Target, a PRC-barrel domain-containing protein from Bacteroidota: MNTDNKKNLYYLEELSNYKVADDDKDVRGWEVMDNDNRNIGKVDNLLVNKNTERVVYLDVELDKSVIDNNYQPYSSRAKDGVHNFINKDGENHVIIPIGMAHLDLDNETVSTTKINHDTFSRTKRVKKGTRIDRDYEVIILDTYVRSENKTDYPQDDTFYEREEFKR

Starting binder, an 80-residue minibinder: MTLEEMIDDLRFFLHDIEYKEKEAKEDLADVLARAEEGESAQNIPVKMRFIIKEFQQIREDEEELIEKIEEYIEAIEAAQ

The binder lays two helices across the target. One end of the site consists of target loops bearing Tyr71, Tyr74, His83 and Lys88. The other includes Lys124, a helical stretch from Asp135 to Asp142, and the loop around Asp152. All structures and binding effects here come from computation rather than measurement. Each trial mutates the template, the best binder so far.

Trial 1 combines R11Y, F12L and F13L in the first helix. Arg11 and Phe12 contact target Tyr74, Phe12 also meets His83, Asn87 and Lys88, and Phe13 rests on Lys88. The predicted effect is that binding gets weaker. No reliable pose emerges, perhaps because the leucines offer these loops less surface than the rings.

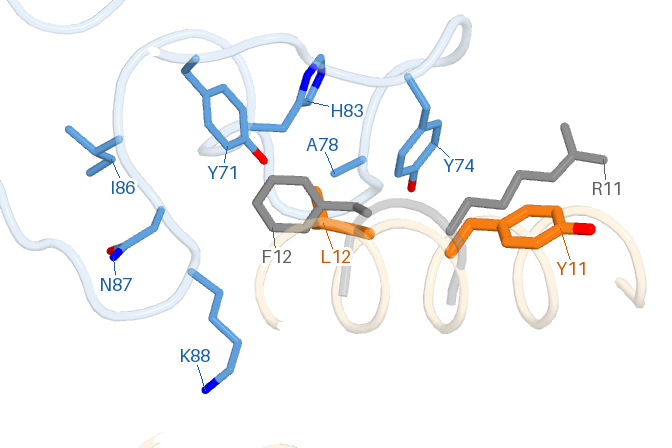
F12L and R11Y near target Tyr74, His83 and Lys88, with old side chains gray, new ones orange and target residues blue. The close-ups each come from a single predicted structure, whose polar contacts are dashed; the text goes by what most predictions agree on, which may be fewer bonds.

Trial 2 makes E5Q and F50N. Glu5 pairs with target Lys79, while Phe50, in the second helix, lies against target Lys124, Tyr136 and Ile139. This binder is predicted to grip far more loosely than the template. Its placement is uncertain, but a small polar asparagine plausibly cannot cover that largely hydrophobic patch.

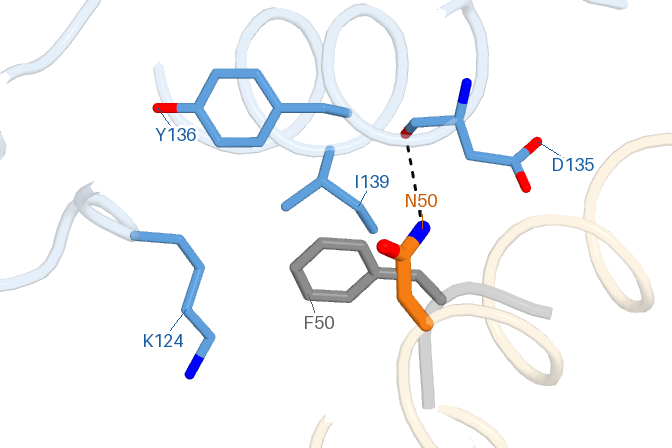
F50N beside target Lys124, Tyr136 and Ile139.

Trial 3 introduces R34W, Q42H and N43R. Arg34 pairs with target Asp142, Gln42 touches Asp152, and Asn43 hydrogen-bonds to the backbone of target Thr151 and Tyr153. The computed result is a loss in binding. The binder shifts, Trp34 finds no lasting partner, His42 grazes target Thr151, and Arg43 takes over Asp142. That salt bridge apparently cannot replace the lost backbone bonds and other contacts.

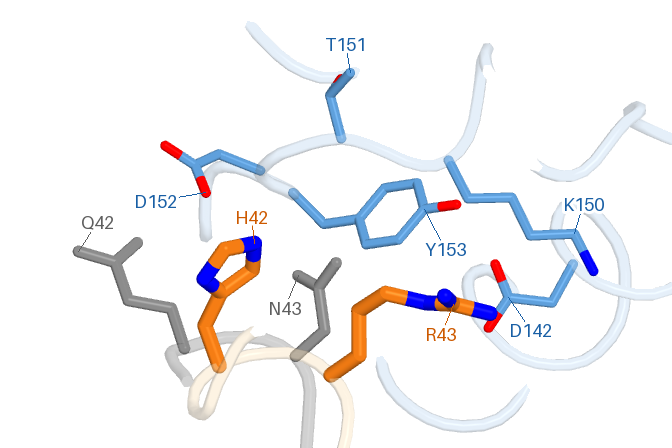
N43R and Q42H near target Asp142, Thr151, Asp152 and Tyr153.

Trial 4 tests H15F, K25R and K47L. His15 contacts target Tyr71, Gln72 and Tyr74, Lys25 has no steady partner, and Lys47 touches target Ile139 and pairs with Asp142. The modelled binder holds the target more firmly and becomes the template. Phe15 settles against target Tyr71 and Pro73, Leu47 only brushes the target helix, and Arg25 stays unengaged. A nonpolar ring may suit the tyrosine and proline, although no mutation can be credited alone.

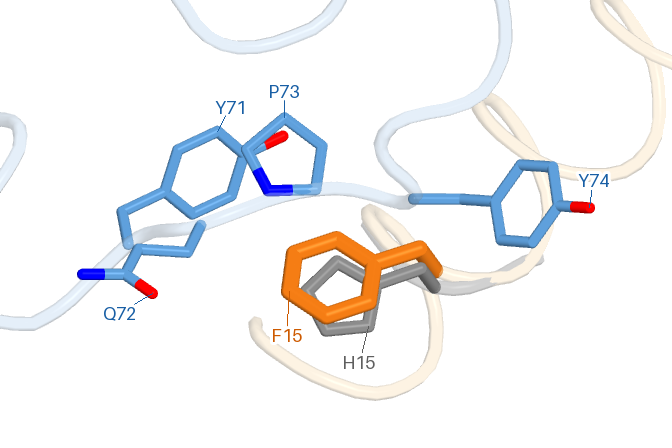
H15F beside target Tyr71, Gln72, Pro73 and Tyr74.

In trial 5, consider L47R and F50L, which replace a light contact with the target helix and the ring on target Lys124, Tyr136 and Ile139. Predicted affinity is sharply lowered. Arg47 pairs with target Asp142, but Leu50 reaches only Ile139. Together with F50N, this suggests that position 50 needs a broad ring.

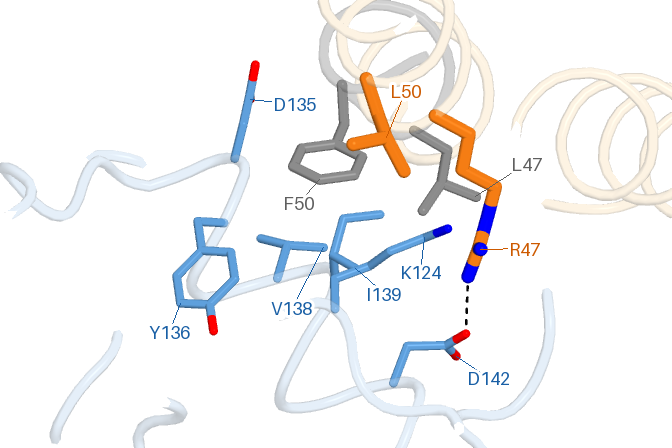
F50L and L47R near target Lys124, Tyr136, Ile139 and Asp142.

Trial 6 makes Q42T, P45G and V46A. In the template, Gln42 and Pro45 lack steady contacts, and Val46 rests on target Val138 and Gln155. Binding is expected to get stronger, and all three are carried forward. Thr42 meets target Asp152, Gly45 stays unengaged, and Ala46 skims its neighbours. Smaller side chains and the removal of a helix proline may let the binder seat better; its Tyr19 and Lys20 gain bonds to target Asn70 and Glu91, respectively.

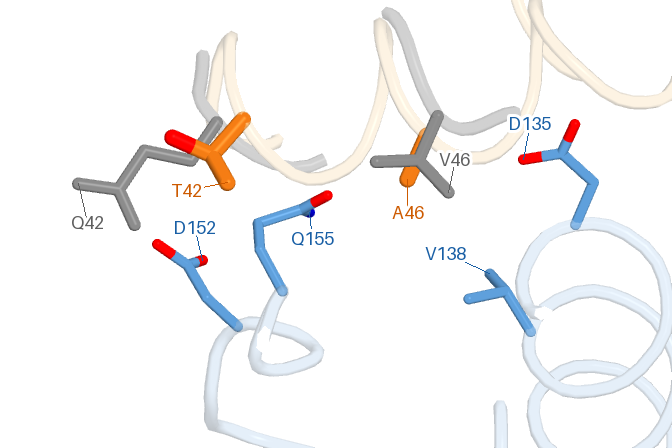
V46A and Q42T near target Val138, Asp152 and Gln155.

Trial 7 combines D30Q, L47K and R49N. Asp30 pairs with target Arg146, Leu47 touches Asp142, and Arg49 bonds to target Asp135 and Gln155. The binder is predicted to grip more loosely. Lys47 regains its salt bridge, but Gln30 disengages and Asn49 hardly reaches target Asp135, so two charge pairs are traded for one, probably at a net cost.

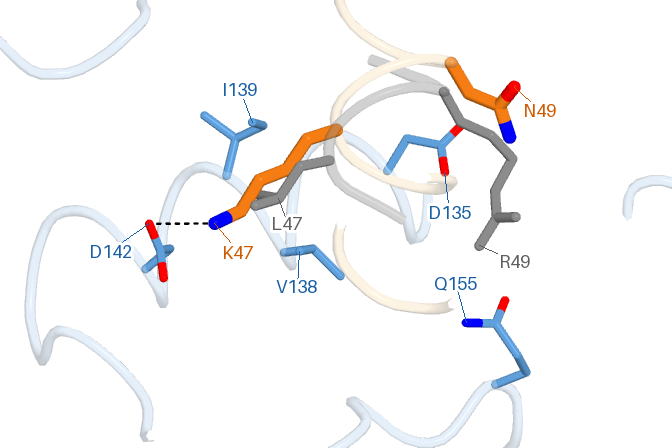
L47K and R49N near target Asp135, Asp142 and Gln155.

Trial 8 introduces F13E and S40Q. Phe13 lies on target Lys88, and Ser40, in the binder's connecting loop, hydrogen-bonds to target Asp152. The computed result is a large loss, with no dependable pose. Although glutamate complements lysine in charge, a ring against the lysine's hydrocarbon stem may matter more; the loop mutation could also contribute.

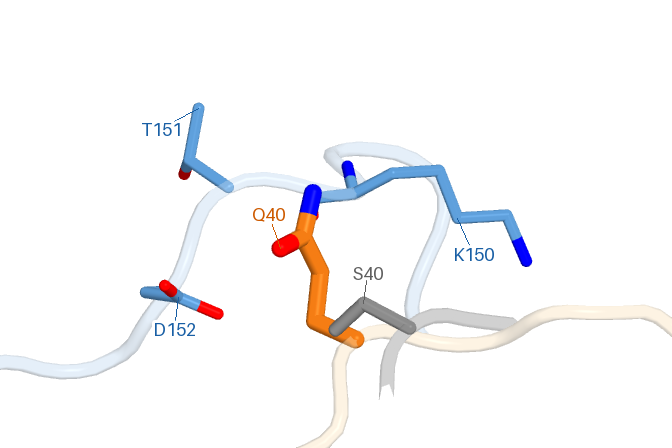
S40Q beside target Lys150, Thr151 and Asp152.

Trial 9 tests D8W and A46T. Asp8 grazes target Tyr74, and Ala46 grazes target Val138 and Gln155. The modelled binder holds less firmly. Trp8 now lies on Tyr74, while Thr46 contacts Val138 and hydrogen-bonds to Gln155. These added contacts leave the loss unexplained.

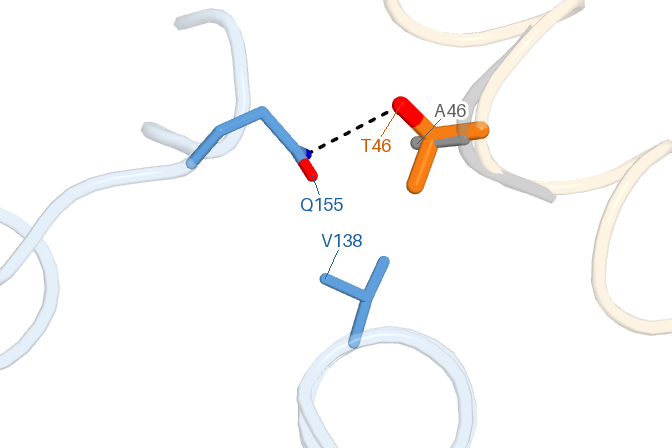
A46T beside target Val138 and Gln155.

In trial 10, consider I17E and L47Y. Ile17 brushes target Lys88, and Leu47 rests on target Asp142. Predicted affinity is greatly lowered. Glu17 has no stable partner, while Tyr47 touches target Ile139 and hydrogen-bonds to Asp142. The binder's Glu23 and Asp30 lose their salt bridges, hinting that the bulkier ring displaces the first helix.

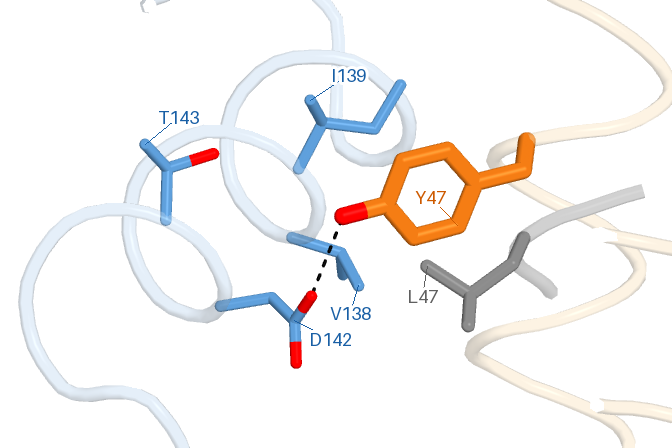
L47Y near target Val138, Ile139 and Asp142.

Trial 11 makes D16H and Y19L. Asp16 hydrogen-bonds to target Tyr71 and touches Asn87 and Lys88; Tyr19 lies on Tyr71 and bonds to the target's Asn70 backbone. The predicted effect is much weaker binding. His16 keeps only the Asn87 and Lys88 contacts, and Leu19 disengages. Losing both holds on Tyr71 may loosen the whole loop, as the binder's Phe12 and Phe15 also leave target Pro73.

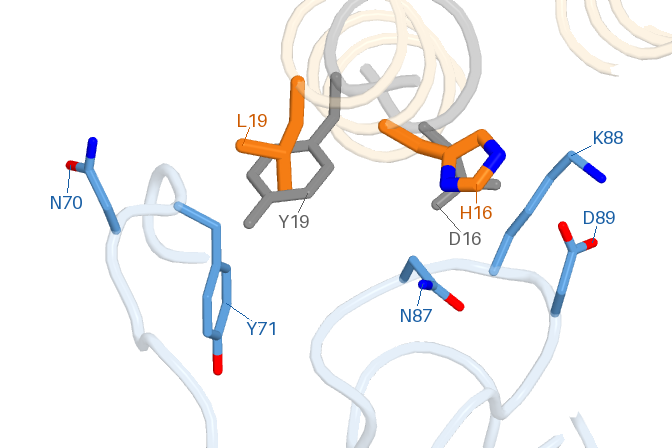
D16H and Y19L near target Asn70, Tyr71, Asn87 and Lys88.

Trial 12 combines D27N and R49F. Asp27 pairs with target Lys124, and Arg49 bonds to target Asp135 and Gln155. The binder is expected to grip more loosely. Asn27 loses contact and Phe49 only skims Asp135, consistent with both positions relying on charge.

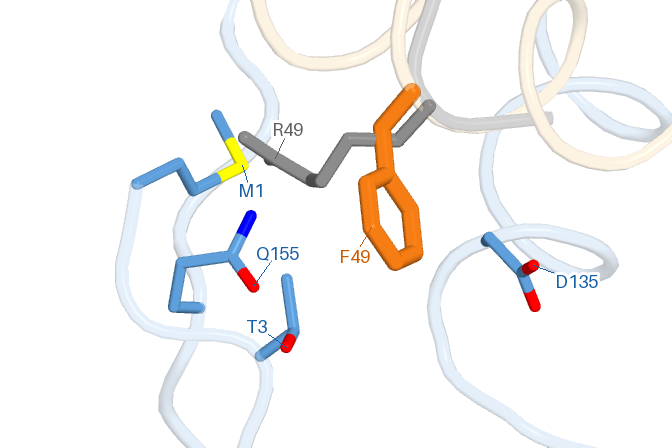
R49F near target Asp135 and Gln155.

Trial 13 introduces F13Y and I52T. Phe13 rests on target Lys88, and Ile52 makes no regular target contact. The computed result is a gain in binding, and this variant becomes the template. Tyr13 preserves the ring against Lys88, and Thr52 remains unengaged, so the contacts offer no clear reason for the gain.

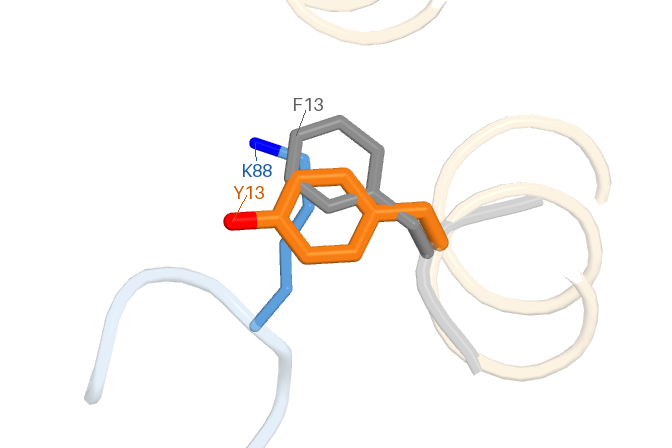
F13Y beside target Lys88.

Trial 14 tests F12N, D16S and K53N. Phe12 contacts target Pro73, His83, Asn87 and Lys88; Asp16 bonds to target Tyr71; and Lys53 pairs with target Asp133 and Asp135. The modelled binder holds far less firmly. Asn12 touches only target Tyr74, Ser16 bonds to the Lys88 backbone instead, and Asn53 disengages. Reduced ring packing and lost salt bridges could both contribute.

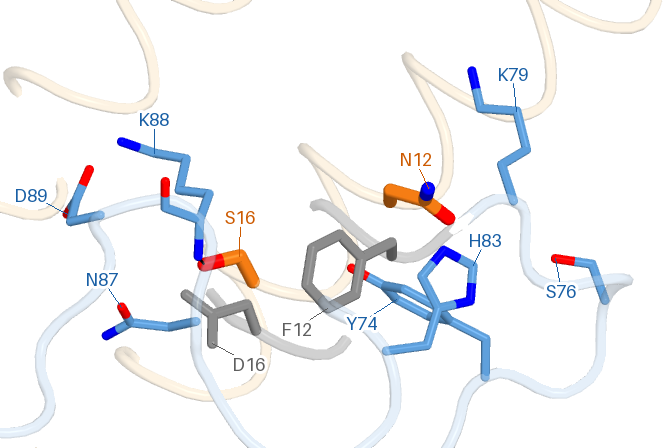
F12N and D16S near target Tyr74, His83, Asn87 and Lys88.

In trial 15, consider D8E, Y13R and D27F, whose original residues contact target Ser76, Lys88 and Lys124, respectively. Predicted affinity is steeply lowered. Glu8 makes only glancing contacts, Arg13 puts positive charge beside Lys88, and Phe27 exchanges a salt bridge for contact with target Ile139. Both target lysines appear less well matched.

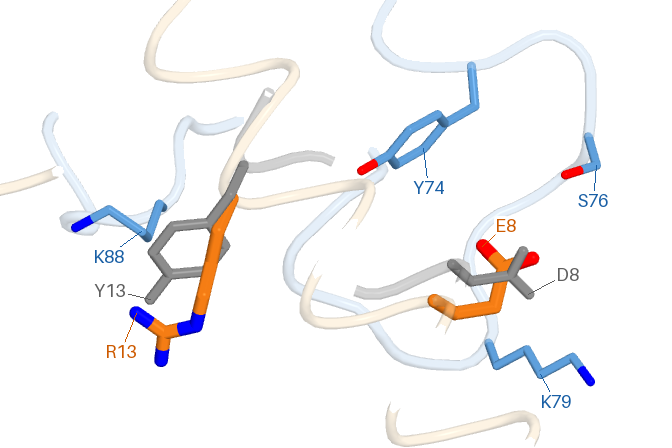
D8E and Y13R near target Tyr74, Ser76 and Lys88.

Trial 16 makes Y19I, E23F and D27E. Tyr19 engages target Asn70 and Tyr71, while Glu23 and Asp27 both pair with target Lys124. Binding is expected to get much weaker. Ile19 scarcely reaches Tyr71, and Phe23 and Glu27 lose contact. Since glutamate keeps the charge, geometry may also matter at position 27.

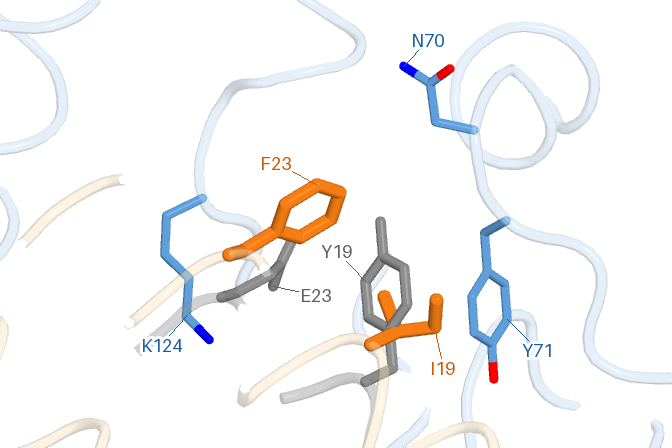
Y19I and E23F near target Asn70, Tyr71 and Lys124.

The best design comes from trial 13 and carries F13Y, H15F, K25R, Q42T, P45G, V46A, K47L and I52T. It is predicted to bind far better than the starting binder, with a confidently modelled interface.

Final binder: MTLEEMIDDLRFYLFDIEYKEKEAREDLADVLARAEEGESATNIGALMRFITKEFQQIREDEEELIEKIEEYIEAIEAAQ

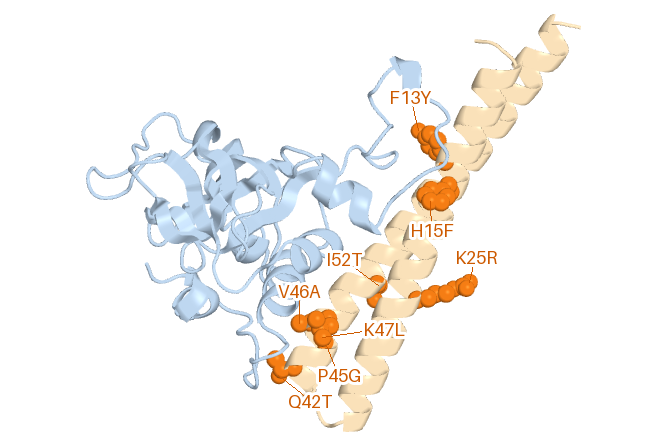
The final complex, with the target pale blue, the binder pale orange and side chains that differ from the start as orange spheres.

Because mutations were tested in groups, individual preferences are inferences. The predictions favor aromatic binder residues at positions 12, 13, 15 and 19, against the target loops around Tyr71 and Lys88, and Phe50 over target Tyr136 and Ile139. They also favor matched charges: binder Glu23 and Asp27 for target Lys124, Asp30 for Arg146, Arg34 for Asp142, and Arg49 and Lys53 for the acidic patch at Asp135. Binder Asp16 and Asn43 supply hydrogen bonds worth keeping, and the favored designs have modest side chains at 42, 46 and 47. The predictions disfavor replacing the interface rings with aliphatic or small polar residues, placing either charge at position 13, and giving up established salt bridges for new contacts elsewhere.